# Nanobody variants against an HRDC domain-containing protein

The nanobody covered a mostly helical surface of an HRDC domain-containing protein from Pseudomonadota. One stretch of helix offered a run of largely nonpolar side chains followed by charged ones, and a second stretch near the end of the chain added more glutamates and nonpolar residues.

Target sequence: MLRAIAAAPPRRKSRLAPSSGGVHDDEDPLFLALRAWRRETATEKGVPAYVILHDVTLREIAARRPATLDELGEISGLGTKKLEAYGEAVLEVVAEG

Starting nanobody: EVQLVESGGGLVQPGGSLRLSCAASGFTVEDSFLSWVRQAPGKGLEWIGRIAAEVPPRYNPSLKSLVTISRDNSKNTLYLQMNSLRAEDTATYYCARANPLFPPSSRSPLSGLAYWGQGTTVTVSS

Computed backbone of the complex, before any changes:
Amino acid sequence: MLRAIAAAPPRRKSRLAPSSGGVHDDEDPLFLALRAWRRETATEKGVPAYVILHDVTLREIAARRPATLDELGEISGLGTKKLEAYGEAVLEVVAEG
Amino acid sequence: EVQLVESGGGLVQPGGSLRLSCAASGFTVEDSFLSWVRQAPGKGLEWIGRIAAEVPPRYNPSLKSLVTISRDNSKNTLYLQMNSLRAEDTATYYCARANPLFPPSSRSPLSGLAYWGQGTTVTVSS
């Protein structure tokens, strides 16, 4: 059974990745789901995406798959304010993926 | 500014099939937590399923064999395909969007659905 990975071509033309070249990052469904969540959250709040969380933070979340706020708080890109604002939503995205 | 408009409802015979549409504006369907929910006359809300970015759709286990959720990102539209319809599938069908700060969970699939359409009515009758 195929898992939901980024096999479906992305149709968003929001930005051109500058020298990524790494197609394997596009195949991590949890990281891609976290990026989609960040985009939607940034749009809802009317801010650029980096104001929400940086890519390196999302990659660490995808790698560690935290299940609790305590585990999520161990990730260095997530200080107290970010954890309070986004922690529960991030945990639900992780639980979905 | 966020709007969801369901369409495609109507009268269908038992055993029939129907595809409902949910046209969205003010947000991008591809990135969103979106659900289908129904309400039979005199009954409470029943969650049908949801779709989210980069993960397969999830379904209410009791409806899983009857429904398929899909989307067309180029039309910014969500779909619900329903097959083998029975009289108990008579209901008003809603699409709903989660606030991304409070996405629904598998334990509470109706919580966090902040934006709702007006619904489209399906009547299954011979």

All structures were computed, and every statement about binding is a prediction drawn from a modelled interface, not a measurement. Numbering runs sequentially along each chain and follows no antibody scheme.

At the start, the binder's CDR1 reached both stretches, while CDR2 met target L32, A33 and E96. CDR3 lay against target W37, E40, T41 and E44 and extended to Y86, A89 and E92. Each step was compared with the baseline, the best design up to that point.

## Step 1: E54V and V55L

The CDR2 replacements E54V and V55L brought a large predicted gain. Binder E54 had rested against target L32 and A33, whereas V54 lay against P29 and L32. Binder V55 had only grazed target E96 and G97, but the longer leucine packed against both and reached P29 and A33. The pose shifted, bringing binder D31, A52 and A53 against target E40, E96 and A33, respectively.

Removing a charge from a nonpolar patch and covering more of that patch probably helped, although neither replacement was tested alone. Both entered the baseline.

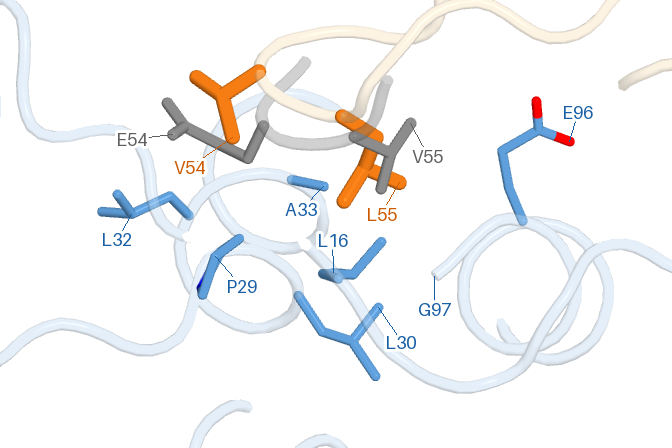
E54V and V55L near target P29, L32, A33, E96 and G97, with the old binder laid onto the new pose, old side chains in gray, new ones in orange and target residues in blue. In every panel, a dashed line is a polar contact in that particular model; the description keeps to bonds found in a majority of the models.

## Step 2: P100S

With P100S in CDR3, predicted affinity was much lower. The proline had packed against target E40, T41 and E44 while its backbone hydrogen-bonded to W37. Serine kept that bond and added hydrogen bonds to T41 and E44, but packed only against T41. The pose moved, and binder Y115 lost its hydrogen bond to target E44. The new polar contacts apparently could not make up for the ring's packing and rigidity, and proline stayed.

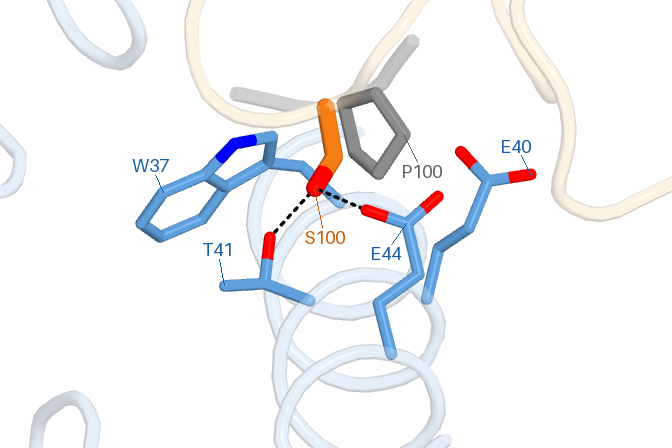
P100S beside target W37, E40, T41 and E44.

## Step 3: L113V

L113V in CDR3 was predicted to destabilize the complex greatly. Neither side chain had a steady contact with the target, so direct contacts did not explain the result. The pose shifted, however, and the hydrogen bond from binder Y115 to target E44 disappeared. Leucine, which was retained, may have supported the loop's shape from within the nanobody.

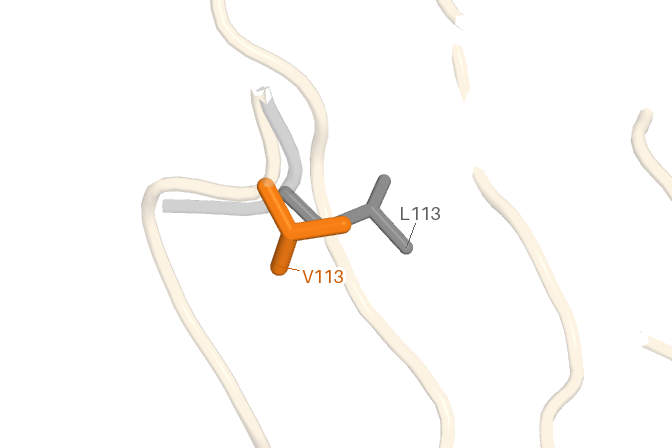
L113V, with the old binder laid onto the new pose and no target residue near enough to draw.

## Step 4: P100E

The replacement P100E produced a large predicted loss and was dropped. The variant could not be placed reliably on the target, so its contacts were unknown. Proline had sat against target E40 and E44, and a glutamate there would plausibly add charge repulsion to the cost of losing the ring.

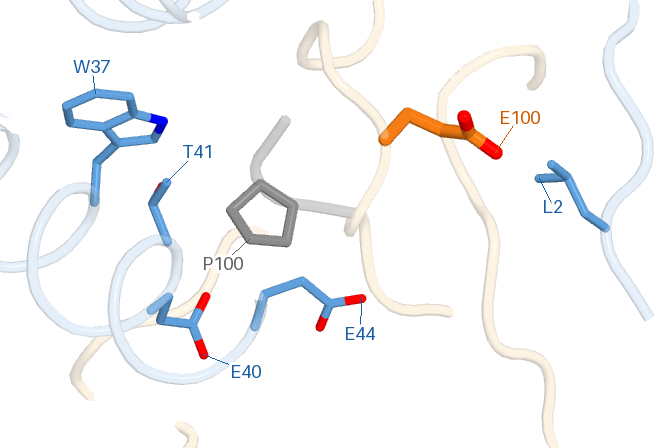
P100E laid onto the earlier design's pose, near target W37, E40, T41 and E44.

## Step 5: P104K

P104K in CDR3 was predicted to be very harmful. Proline had made only glancing contact with target E92. Lysine packed against that glutamate but formed no salt bridge. In the shifted pose, binder L101 also reached target E44, and binder P103 reached E88. These added contacts did not account for the loss, which may have come from loosening a loop shaped by consecutive prolines. The baseline was unchanged.

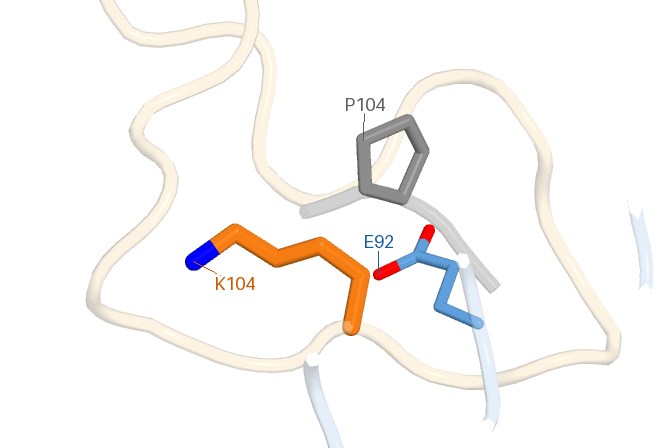
P104K beside target E92, with the old binder laid onto the new pose.

## Step 6: S32A and R58K

Predicted affinity was higher with S32A in CDR1 and R58K in CDR2. Binder S32 had hydrogen-bonded to target E40, which alanine scarcely reached. Binder R58 had formed a salt bridge with target E96, whereas lysine hydrogen-bonded to that residue's backbone and still packed against it.

The contacts offered no clear reason for the gain, though exposed polar interactions compete with water and can be worth little. Neither replacement could be credited separately, and both were carried forward.

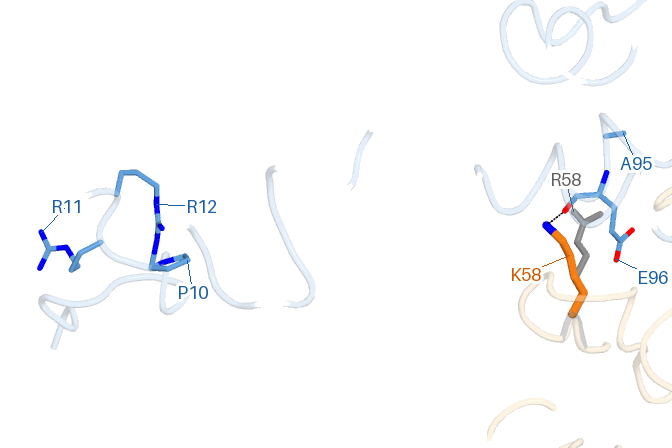
R58K with target A95, E96, P10, R11 and R12.

## Step 7: D31W

D31W in CDR1 led to a large predicted loss. Aspartate had lain against target A36 and E40 and formed a salt bridge with R39. Tryptophan packed against A36 and R39, and binder F33 gained contact with target W37. The replacement removed a negative charge close to target E40, but the salt bridge seemingly mattered more than that relief or the new packing. D31 remained.

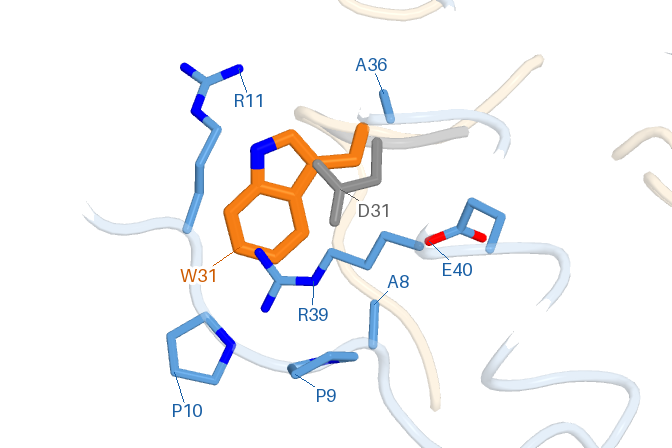
D31W near target A36, R39 and E40, with the old binder laid onto the new pose.

## Step 8: P104M

P104M was predicted to destabilize the complex. Like lysine before it, methionine made fuller contact with target E92 than proline had. Its neighbours changed partners: binder L101 exchanged target Y86 for E44, and binder P103 left A89 and E92 for E88. Binder F33 also met target W37. With both a charged and a nonpolar side chain faring worse, proline's value probably lay in positioning the loop, and it was kept.

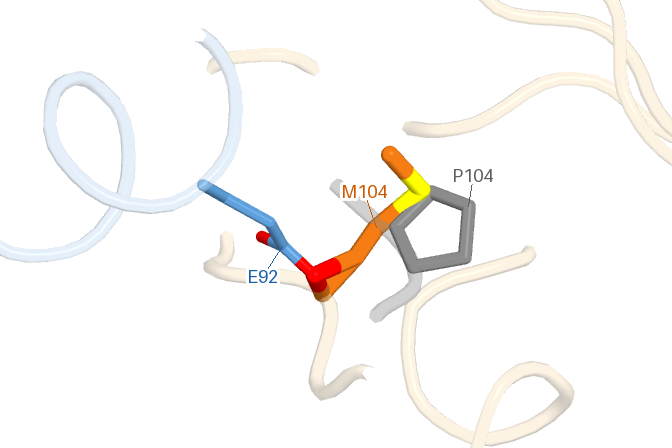
P104M beside target E92.

## Step 9: R50V and V54F

Together, R50V and V54F in CDR2 made predicted affinity much lower. Binder R50 had packed against target E96 and formed a salt bridge with it, while valine hardly touched it. At position 54, phenylalanine kept target L32 but traded P29 for A36. Binder A52 and A53 lost their packing on target E96 and A33, and K58 lost its hydrogen bond to the E96 backbone.

The weakened hold on E96 was a likely cause, but the bulky ring may also have displaced the loop. The effects could not be separated, and neither replacement was kept.

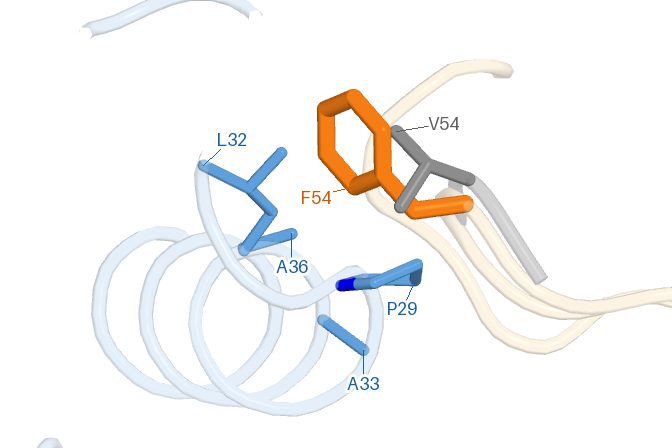
V54F among target P29, L32, A33 and A36.

## Step 10: F33W

F33W in CDR1 was predicted to be helpful and joined the baseline. Both aromatic side chains lay against target V93 and E96, so no new partner explained the gain. The larger indole ring may have covered the same surface more completely, including the valine and the nonpolar stem of the glutamate.

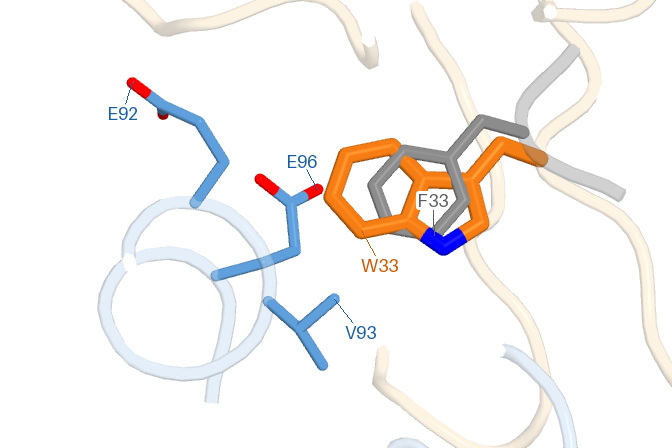
F33W with target E92, V93 and E96.

## Step 11: P100K and P104R

A large predicted loss followed the CDR3 replacements P100K and P104R. No reliable pose emerged to compare with the baseline, where binder P100 met target W37, E40 and T41, and P104 brushed E92. Positive charges might seem suited to these glutamates, but the result agreed with the earlier losses on removing either proline. The share of each replacement was unknown, and both prolines stayed.

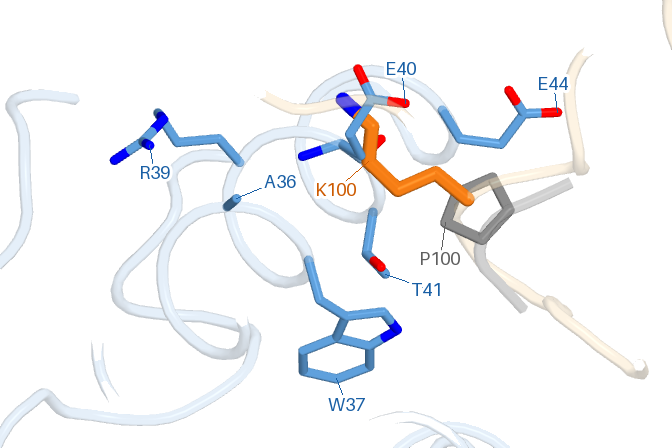
P100K laid onto the earlier design's pose, near target W37, E40, T41 and E44.

## Step 12: F27H and S105F

The pairing of F27H in CDR1 with S105F in CDR3 was predicted to be very harmful. Histidine lost the faint contact that binder F27 had made with target E40, while F105 packed against target E92, which serine had only skimmed. These small changes did not explain so large an effect. Either replacement may have disturbed its own loop, and neither was adopted.

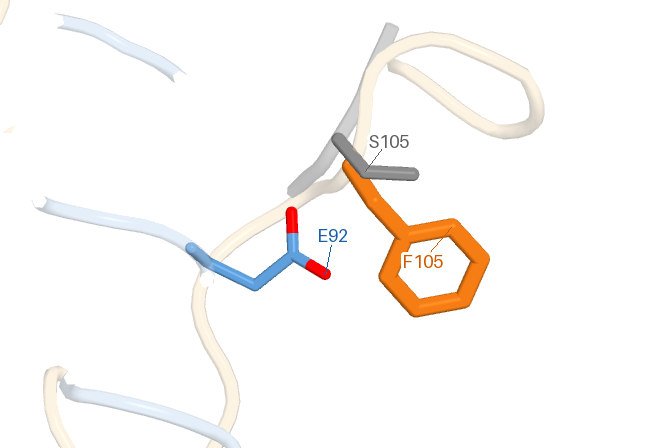
S105F beside target E92, with the old binder laid onto the new pose.

## Step 13: L55H

Predicted affinity was lower with L55H in CDR2. Histidine preserved leucine's contacts with target A33, E96 and G97 but lost P29. New packing of binder W33 on target E92, V54 on A33 and P100 on E44 did not compensate. The nonpolar leucine probably suited the patch around P29 better than a polar ring, and it stayed in the baseline.

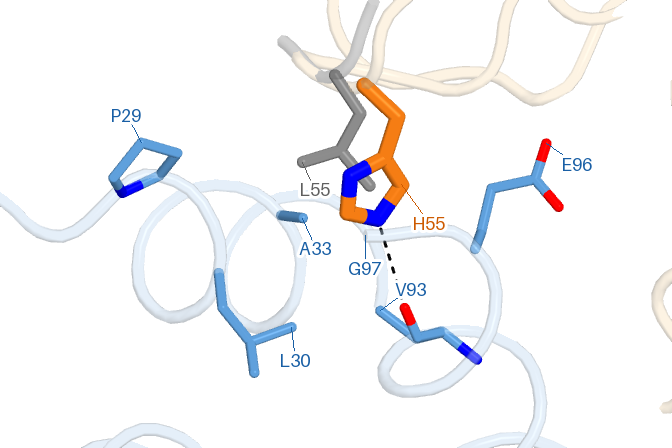
L55H among target P29, L30, A33, V93, E96 and G97.

## Step 14: A52R

A52R in CDR2 was predicted to destabilize the complex strongly. Alanine had rested against target E96. Arginine contacted both V93 and E96 without forming a salt bridge, and binder W33 lost its packing on V93. The long side chain appeared to compete with the tryptophan for space, and alanine was retained.

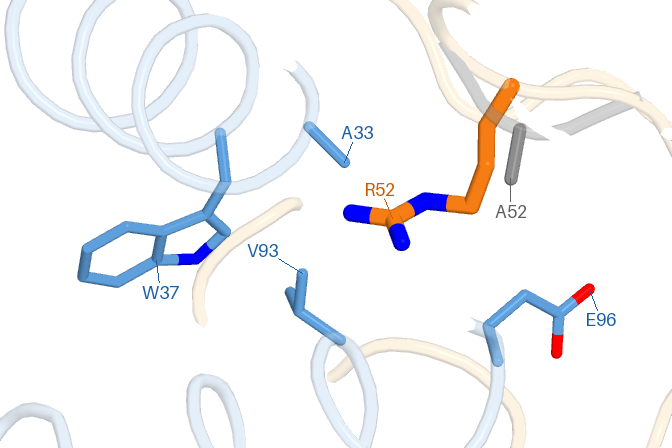
A52R with target A33, W37, V93 and E96.

## Step 15: P103R

P103R in CDR3 gave a predicted loss. Proline had packed against target A89 and E92, whereas arginine made only marginal contact with either. Binder L101 also came away from target T41, although W33 gained E92. A compact ring seemed to fit this part of the helix better than a flexible, charged chain, and the baseline stood.

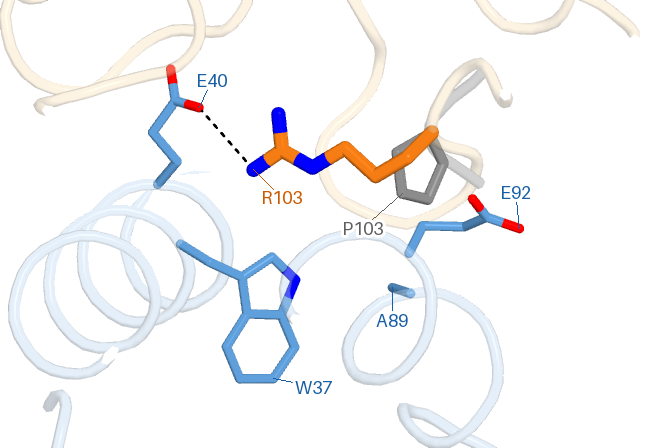
P103R with target W37, E40, A89 and E92.

## Step 16: A32K and R97N

With A32K in CDR1 and R97N in CDR3, predicted affinity was far lower. Binder K32 formed a salt bridge with target E40, which alanine had hardly reached, while N97 lost arginine's bridge to the same residue and had no steady target contact. Binder L101 lost target T41, and Y115 lost its hydrogen bond to E44. R97 may have helped seat CDR3 in a way that a charge on CDR1 could not, though the lysine may itself have been disruptive. Neither was kept.

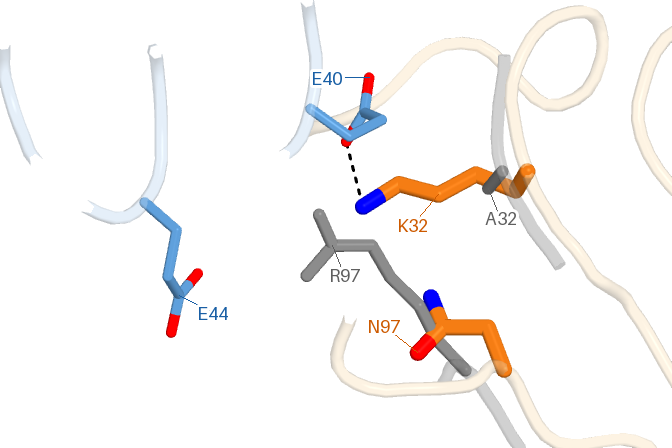
A32K and R97N near target E40 and E44.

## The design with S32A, F33W, E54V, V55L and R58K

The best design overall was the baseline established in step 10, with much higher predicted affinity than the start and a confidently modelled interface.

Final nanobody: EVQLVESGGGLVQPGGSLRLSCAASGFTVEDAWLSWVRQAPGKGLEWIGRIAAVLPPKYNPSLKSLVTISRDNSKNTLYLQMNSLRAEDTATYYCARANPLFPPSSRSPLSGLAYWGQGTTVTVSS

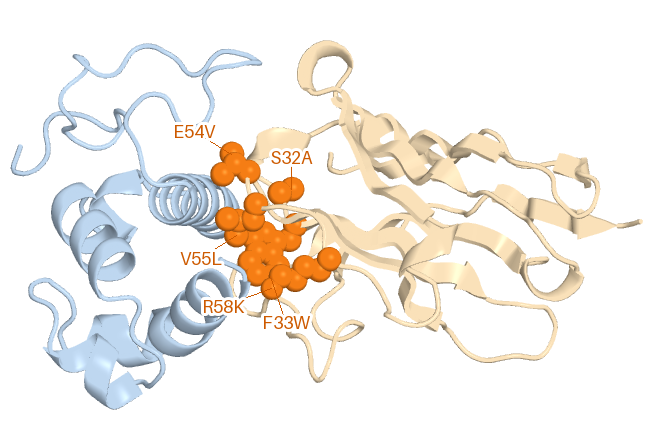
The whole final complex, with the target in pale blue, the binder in pale orange and side chains that differ from the start as orange spheres.

## What this target wants from a binder

The predictions favored aliphatic side chains, binder V54 and L55, over the target's P29, L32 and A33 patch. Around target V93 and E96, they favored a large aromatic at binder position 33 with a small residue at 52, alongside R50 and K58 to engage the E96 side chain and backbone.

Along the charged helix, the preferred design paired binder D31 with target R39, R97 with E40 and Y115 with E44. Binder P100, L101 and P103 supplied the CDR3 packing, while P104 and L113 were favored despite little or no target contact.

The predictions argued against replacing the prolines at 100, 103 and 104, shortening L113, crowding position 52, putting a polar ring at 55 or trading the D31 salt bridge for bulk. Despite the site's many glutamates, every variant that put a positive charge at a new position had lower predicted affinity.